# Tuning a nanobody against a Paenibacillus DUF1048 protein

The target, a DUF1048 domain-containing protein from Paenibacillus: MSINDIIVGKKKWRAHVSRVKALPQDYQIVYKEIQKYLFKVGTVELTDWTGLLSGIIDLFEEGAVLGKGVFEVTGSDVAAFCDDLIKDSNT

The starting binder, a 117-residue nanobody (VHH): EVQLVESGGGLVQPGGSLRLSCVGSGRYRYLATMGWYRQAPGQEPEFLARISRLDVTEYADSVKGRFTISRDLAKSTVYLQMDYLKPEDTAVYYCNADLSYRGRDAWGQGTQVTVSS

Folding the sequences together gives this model.
């Protein structure tokens, strides 16, 4: 891991934290649960982590702009939402 | 890595309809904005339609009112319903997954649509 990789990683992490803090409270709570779940299942490559979180934040920002509640975006089963994000096939 | 497979192309008469399907596989496909493009021989690729993960749609003016994009998240499938087809709609149609958060797009192999009088 290079010094440039560390600097870029810290920059993206701070941008993610700032974006999440700007979301409505229900989105922030669910985002933190998603992070814990995806880390616990242990199948997300380190190199995918910042991209995956960025994609989730993009989705949540779109939902908030549309005036949707967080469960209208993820469904009521947040673990199932996460499983769908990381599965390789439809079946 | 996301992989896309189009189907539903073929030969149709002017005024007819076709429904294209795009089945996606691979990790993170559910975060992508999905779209359809087409390219006729000797022409630049043309954007047709896209649909966000939250079903927000956008259409090119050239197809507005005739084409409808939709998706079935459970089947990881995106559709393009094409109505009132014209000879000018003859092209290879491509499905696209916009993975801009990873810095690149995924593309299908294309499906031929031919509108012939």
């Amino acid at each position: 891991m290079s010094i440039n990789d560390i600097i870029v990683g810290k920059k993206k992490w701070r941008a993610h934290v700032s974006r999440v803090k700007a979301l409505p409270q229900d989105y922030q709570i669910v985002y933190k649960e998603i992070q814990k779940y995806l880390f616990k299942v242990g199948t997300v490559e380190l190199t995918d982590w910042t991209g995956l979180l960025s994609g989730i934040i993009d989705l949540f920002e779109e939902g908030a702009v549309l005036g949707k509640g967080v469960f209208e975006v993820t469904g009521s089963d947040v673990a199932a939402f996460c499983d769908d994000l990381i599965k390789d096939s439809n079946t | 890595e996301v992989q896309l497979v189009e189907s539903g192309g073929g030969l149709v008469q002017p005024g007819g309809s076709l429904r294209l399907s795009c089945v996606g596989s691979g990790r993170y496909r559910y975060l992508a904005t999905m779209g359809w493009y087409r390219q006729a021989p000797g022409q630049e690729p043309e954007f047709l339609a896209r649909i966000s993960r939250l079903d927000v749609t956008e259409y090119a003016d050239s197809v507005k009112g005739r084409f409808t994009i939709s998706r079935d998240l459970a089947k990881s499938t995106v559709y393009l319903q094409m109505d009132y087809l014209k000879p000018e709609d003859t092209a290879v149609y491509y499905c696209n997954a916009d993975l801009s958060y990873r810095g690149r797009d995924a593309w299908g192999q294309g499906t031929q649509v031919t509108v012939s009088s």

The site is mostly helical. One stretch of the target runs from Asp48 to Leu66, mixing leucines, glycines and acidic residues, with Val73, Phe81, Leu85 and Ile86 nearby. Loops around Thr43 and Asp88 complete the surface, and all three of the nanobody's CDRs make contact.

Every structure and binding outcome here comes from computation, not from experiment. Each variant is built on the best design so far, the baseline, and compared with it. Residues are numbered sequentially along each chain, with no antibody numbering scheme.

## 1. L31A

If you make L31A in this binder, predicted binding drops sharply. Leu31, in CDR1, rests against the target's Gly55, Ile56 and Leu85, and with alanine there the complex cannot be placed reliably. A glycine leaves a hollow on a helix surface, and a lone methyl group is probably too short to fill it.

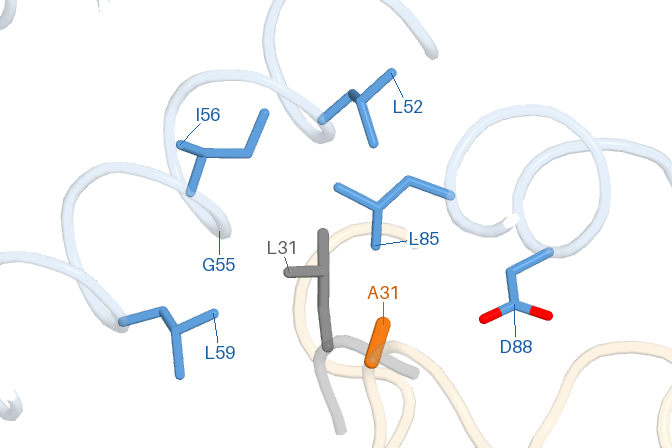
L31A beside the target's Gly55, Ile56 and Leu85, with the old side chain in gray, the new one in orange and target residues in blue. These views use one predicted model apiece and draw its polar contacts as dashes; the text counts only contacts that most of the models share.

## 2. Y101F

Carrying Y101F, the binder is predicted to bind better than the baseline. In CDR3, Tyr101 lies over the target's Gly51 and Gly55. Phenylalanine keeps that position and also reaches Ser54, while the binder's Ser76 gains a hydrogen bond to target Asn90. The tyrosine hydroxyl had no hydrogen bond to the target, so a fully nonpolar ring may be easier to bury. Y101F joins the baseline.

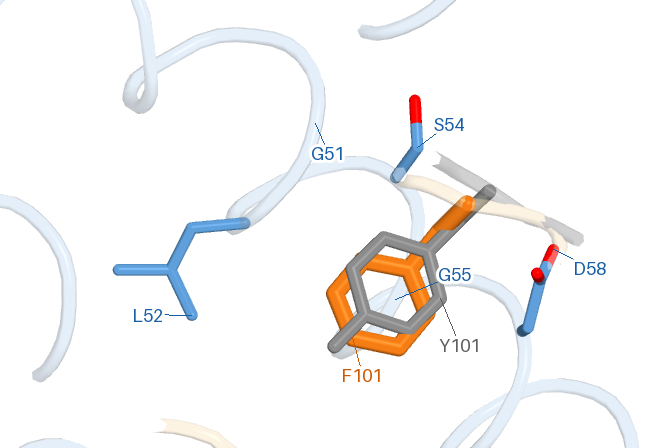
Y101F with the target's Gly51, Ser54 and Gly55.

## 3. R27N

After R27N, the computed affinity is lower. Arg27, in CDR1, hydrogen-bonds to the target's Thr43 and the backbone of Ile86, and forms a salt bridge with Asp88. The shorter, neutral asparagine only leans against Asp88.

The pose shifts too, and the binder's Gly26 and Tyr28 lose their hydrogen bonds to the target. Arginine seems to hold this whole stretch of loop in place.

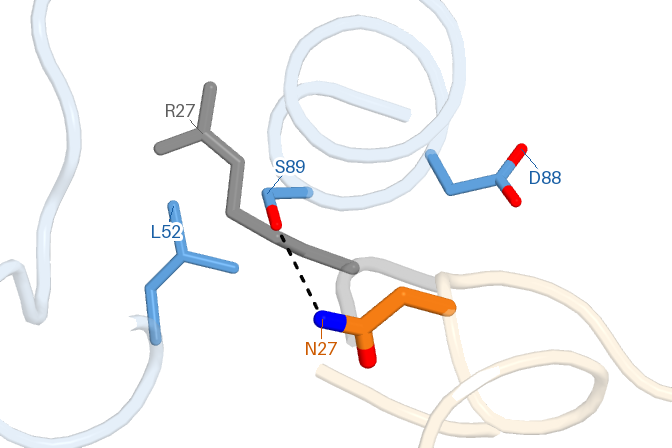
R27N near the target's Leu52, Asp88 and Ser89, with the old binder overlaid on the new pose.

## 4. F101G

In silico, F101G should lower affinity. The ring that covered the target's Gly51, Ser54 and Gly55 is gone, and glycine makes no lasting contact. The binder's Arg27 also lets go of target Thr43. Lost nonpolar surface and a floppier CDR3 could both contribute.

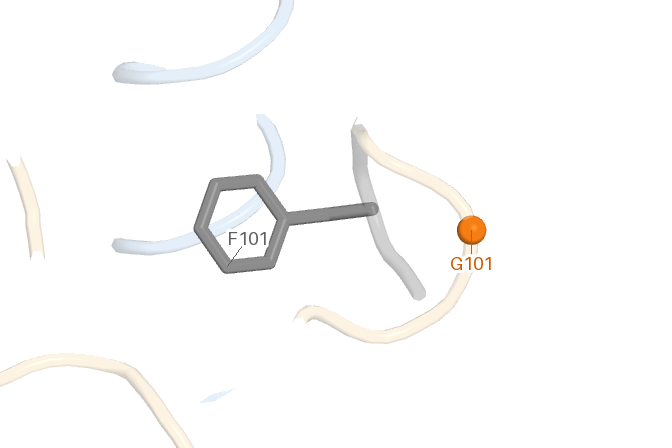
F101G, with the old binder overlaid on the new pose and no target residue near enough to draw.

## 5. L54I

L54I is predicted to reduce affinity relative to the baseline. Leu54, in CDR2, nestles among the target's Leu59, Glu62, Leu66 and Val73. Isoleucine trades Leu66 for Lys68, and the binder's Val56 loses Leu66 as well, although its Arg53 picks up target Phe81. The two side chains are isomers, which suggests that this pocket cares where the branch sits.

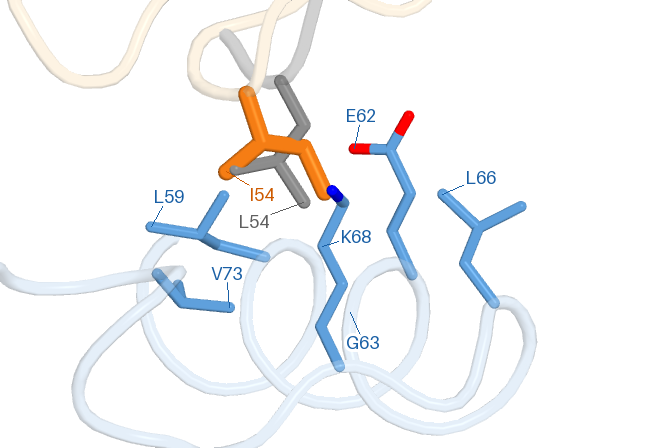
L54I among the target's Leu59, Glu62, Leu66, Lys68 and Val73.

## 6. L54D

Make L54D, and modelled binding falls steeply. Leucine's snug fit gives way to a complex with no dependable arrangement. Aspartate would put a negative charge among the target's Leu59, Leu66 and Val73 and beside its acidic Glu62, probably a costly place to bury one.

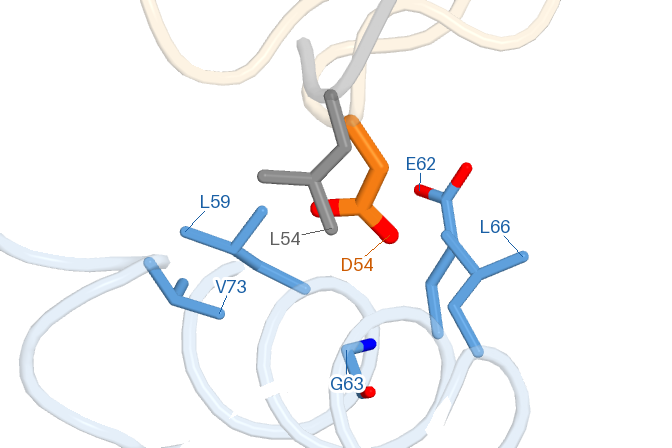
L54D overlaid on the earlier pose, near the target's Leu59, Glu62, Leu66 and Val73.

## 7. Y30G

With Y30G, the binder is expected to bind better than the baseline. Tyr30, in CDR1, sits against the target's Asp84, whereas glycine only grazes Leu85. The binder's Arg27 also loses some packing with target Thr43, though its hydrogen bonds remain. These contacts don't explain the gain; perhaps glycine lets the loop settle more comfortably. Y30G is carried forward.

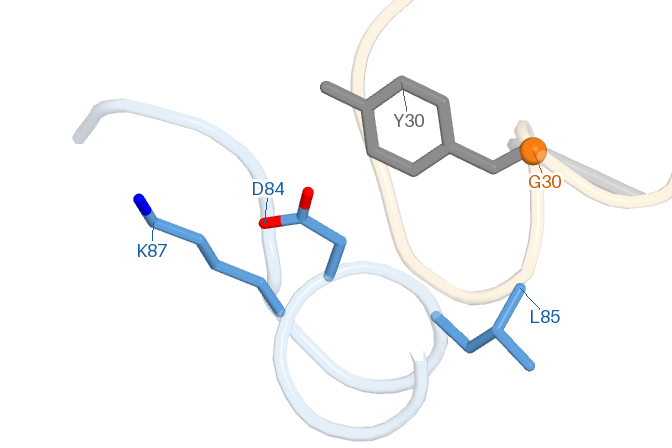
Y30G beside the target's Asp84, Leu85 and Lys87.

## 8. R53I

After R53I, predicted affinity is much lower. Arg53, in CDR2, lies against the target's Leu59 and Phe81, and the isoleucine variant yields no trustworthy docking. Nonpolar neighbours might seem to invite isoleucine, but arginine has a long, flexible hydrocarbon stem. A short, branched side chain may be unable to follow the same path.

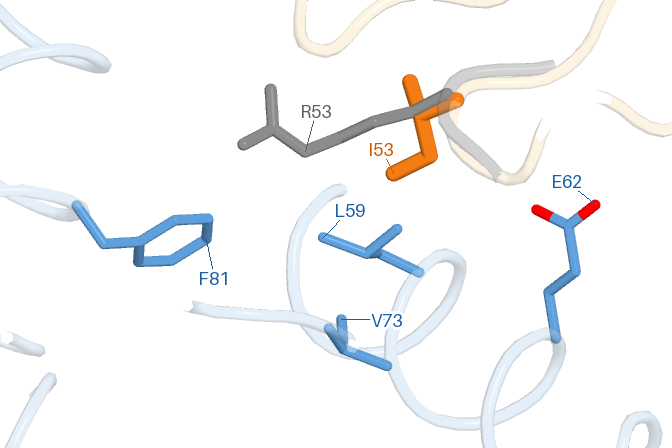
R53I overlaid on the earlier pose, near the target's Leu59, Glu62 and Phe81.

## 9. D105Q

By computation, D105Q should not appreciably alter affinity. Neither aspartate nor glutamine at this CDR3 position keeps in touch with the target, so removing the charge seems to matter little. The baseline keeps Asp105.

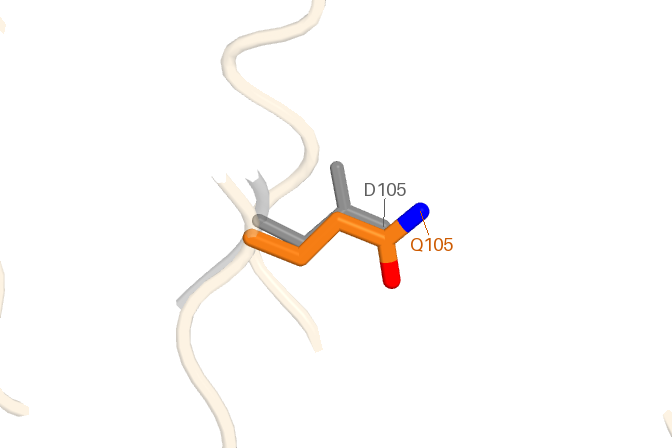
D105Q, with no target residue near enough to draw.

## 10. L54M

Compared with the baseline, L54M is predicted to reduce affinity. Methionine keeps leucine's target neighbours and extends to Gly63 and Lys68, while the binder's Phe101 loses contact with target Gly51. Touching more residues need not mean fitting better: the flexible, unbranched chain may fill the pocket less neatly.

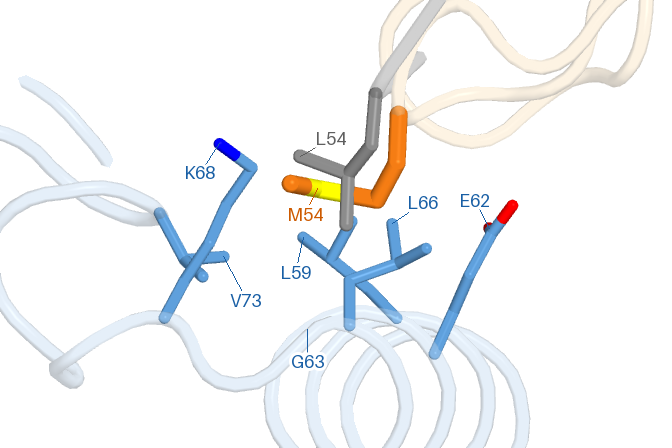
L54M among the target's Leu59, Glu62, Gly63, Leu66, Lys68 and Val73.

## 11. R27E

If you make R27E, computed binding goes down a long way. Arginine donates hydrogen bonds to the target's Thr43 and Ile86, including their backbones, and with glutamate no convincing complex emerges. A carboxylate cannot donate to backbone carbonyls, and nearby target Asp88 would likely repel it.

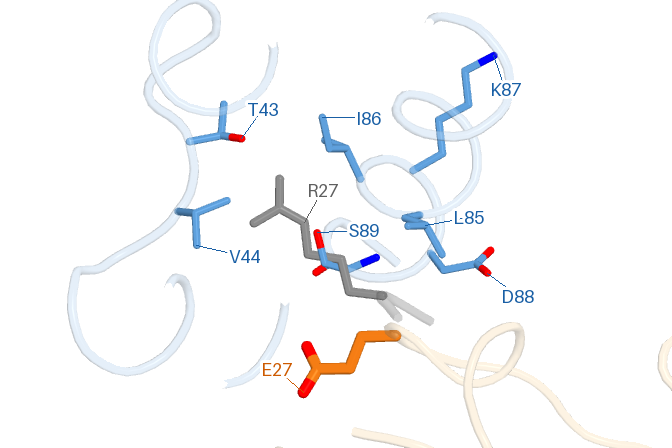
R27E near the target's Thr43, Ile86 and Asp88.

## 12. L54R

Carrying L54R, the binder is predicted to bind far worse than the baseline. Leucine's contacts are replaced by an uncertain placement of the whole nanobody. Arginine could in principle pair with the target's Glu62, but it is probably too long and polar for the space between Leu59, Leu66 and Val73.

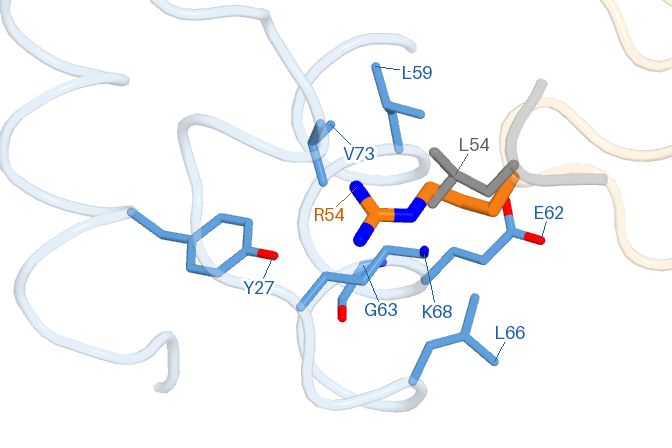
L54R overlaid on the earlier pose, near the target's Leu59, Glu62, Leu66 and Val73.

## 13. F101V

After F101V, the modelled affinity is about the same. Valine touches the target's Gly51 and Leu52, giving up the ring's contacts with Ser54 and Gly55, and the binder's Gly24 gains a backbone hydrogen bond to target Asn90. Set beside tyrosine and glycine, this suggests that the position wants a nonpolar side chain but does not need a ring. Phe101 stays in the baseline.

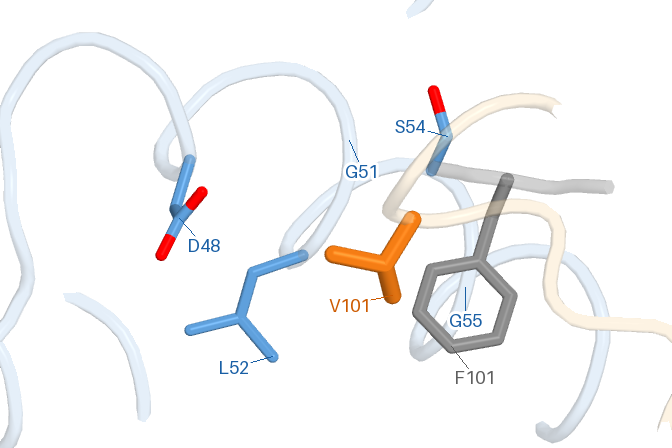
F101V with the target's Gly51, Leu52, Ser54 and Gly55.

## 14. L54F

In silico, L54F should lower affinity drastically. Where leucine tucked against the target's Leu59, Leu66 and Val73, phenylalanine leaves the binding mode unresolved. The ring is suitably nonpolar but likely too broad and rigid. With the earlier substitutions here, that points to a pocket selective for both shape and polarity.

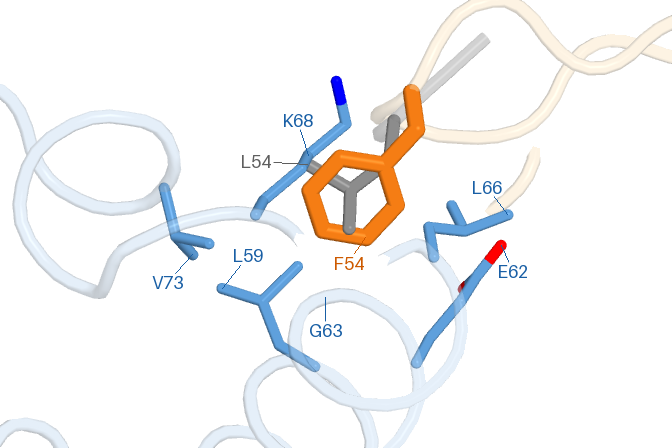
L54F among the target's Leu59, Glu62, Leu66 and Val73.

## 15. R102L

R102L is predicted to enhance affinity greatly over the baseline. Arg102, in CDR3, forms a salt bridge with the target's Asp48. Leucine instead settles against Asp48 and Gly51, and the binder's Arg104 takes over the salt bridge.

Elsewhere in the binder, Arg27 regains its packing with target Thr43, Tyr28 loses its hydrogen bond to Asp48, and Phe101 comes off Gly51. The likely benefit is new nonpolar cover for the helix without giving up the charge pair. R102L joins the baseline.

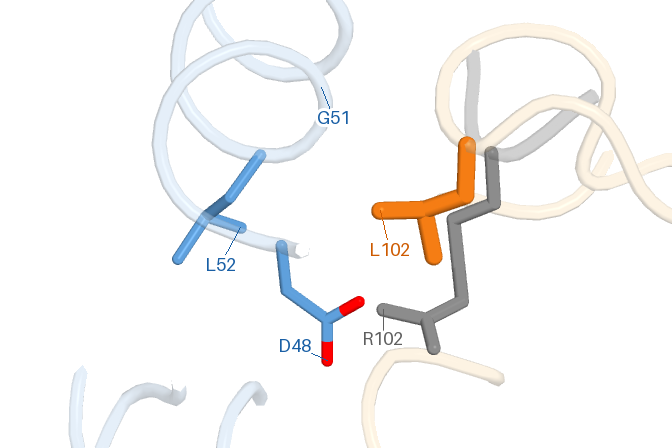
R102L beside the target's Asp48, Gly51 and Leu52.

## 16. L31S

Make L31S, and expected binding plunges. In this baseline Leu31 meets the target's Gly55, Leu59 and Leu85, and with serine there is no credible bound arrangement. Like alanine, serine probably leaves the hollow unfilled, and its hydroxyl is a poor match for the surrounding leucines.

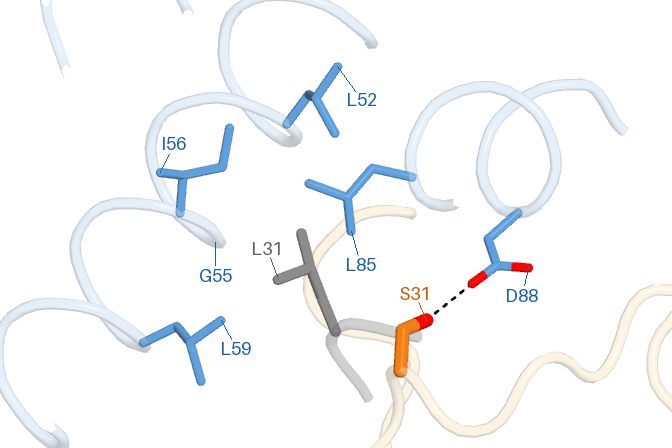
L31S near the target's Gly55, Leu59 and Leu85.

## The resulting design

The best design overall carries Y30G, Y101F and R102L: EVQLVESGGGLVQPGGSLRLSCVGSGRYRGLATMGWYRQAPGQEPEFLARISRLDVTEYADSVKGRFTISRDLAKSTVYLQMDYLKPEDTAVYYCNADLSFLGRDAWGQGTQVTVSS

It is predicted to bind far better than the starting nanobody, and its interface is modelled with confidence.

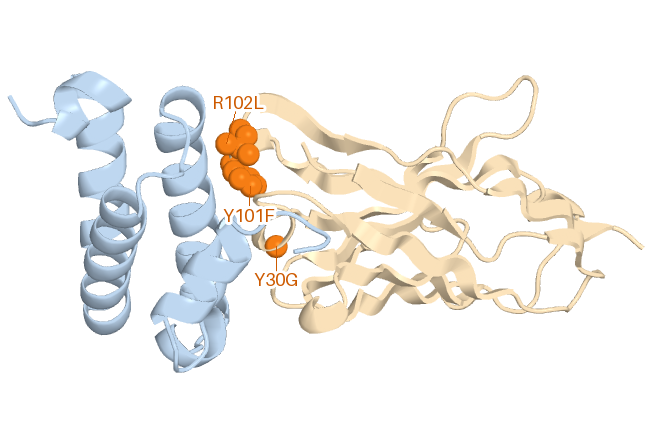
The whole final complex, with the target in pale blue, the binder in pale orange and the positions changed from the start as orange spheres.

## What this target wants from a binder

The predictions favor leucine at binder positions 31 and 54, filling the target's hydrophobic patches around Gly55 and Leu85, and around Leu59, Leu66 and Val73. They also favor arginine at 27, hydrogen-bonded to target Thr43 and Ile86, and at 53, reaching along Leu59 and Phe81. The binder's Tyr28, Arg29, Ser52 and Val56 add contacts but were not varied.

In CDR3, the models prefer nonpolar cover for the target's glycine-bearing helix: phenylalanine or valine at 101 and leucine at 102, with Arg104 available to pair with target Asp48. Glycine does better than tyrosine at 30, and 105 tolerates glutamine.

They argue against small residues at 31, glycine at 101, isoleucine at 53, and a short amide or an acid at 27. At 54, avoid charge and aromatic bulk; even leucine's close relatives are predicted to cost affinity.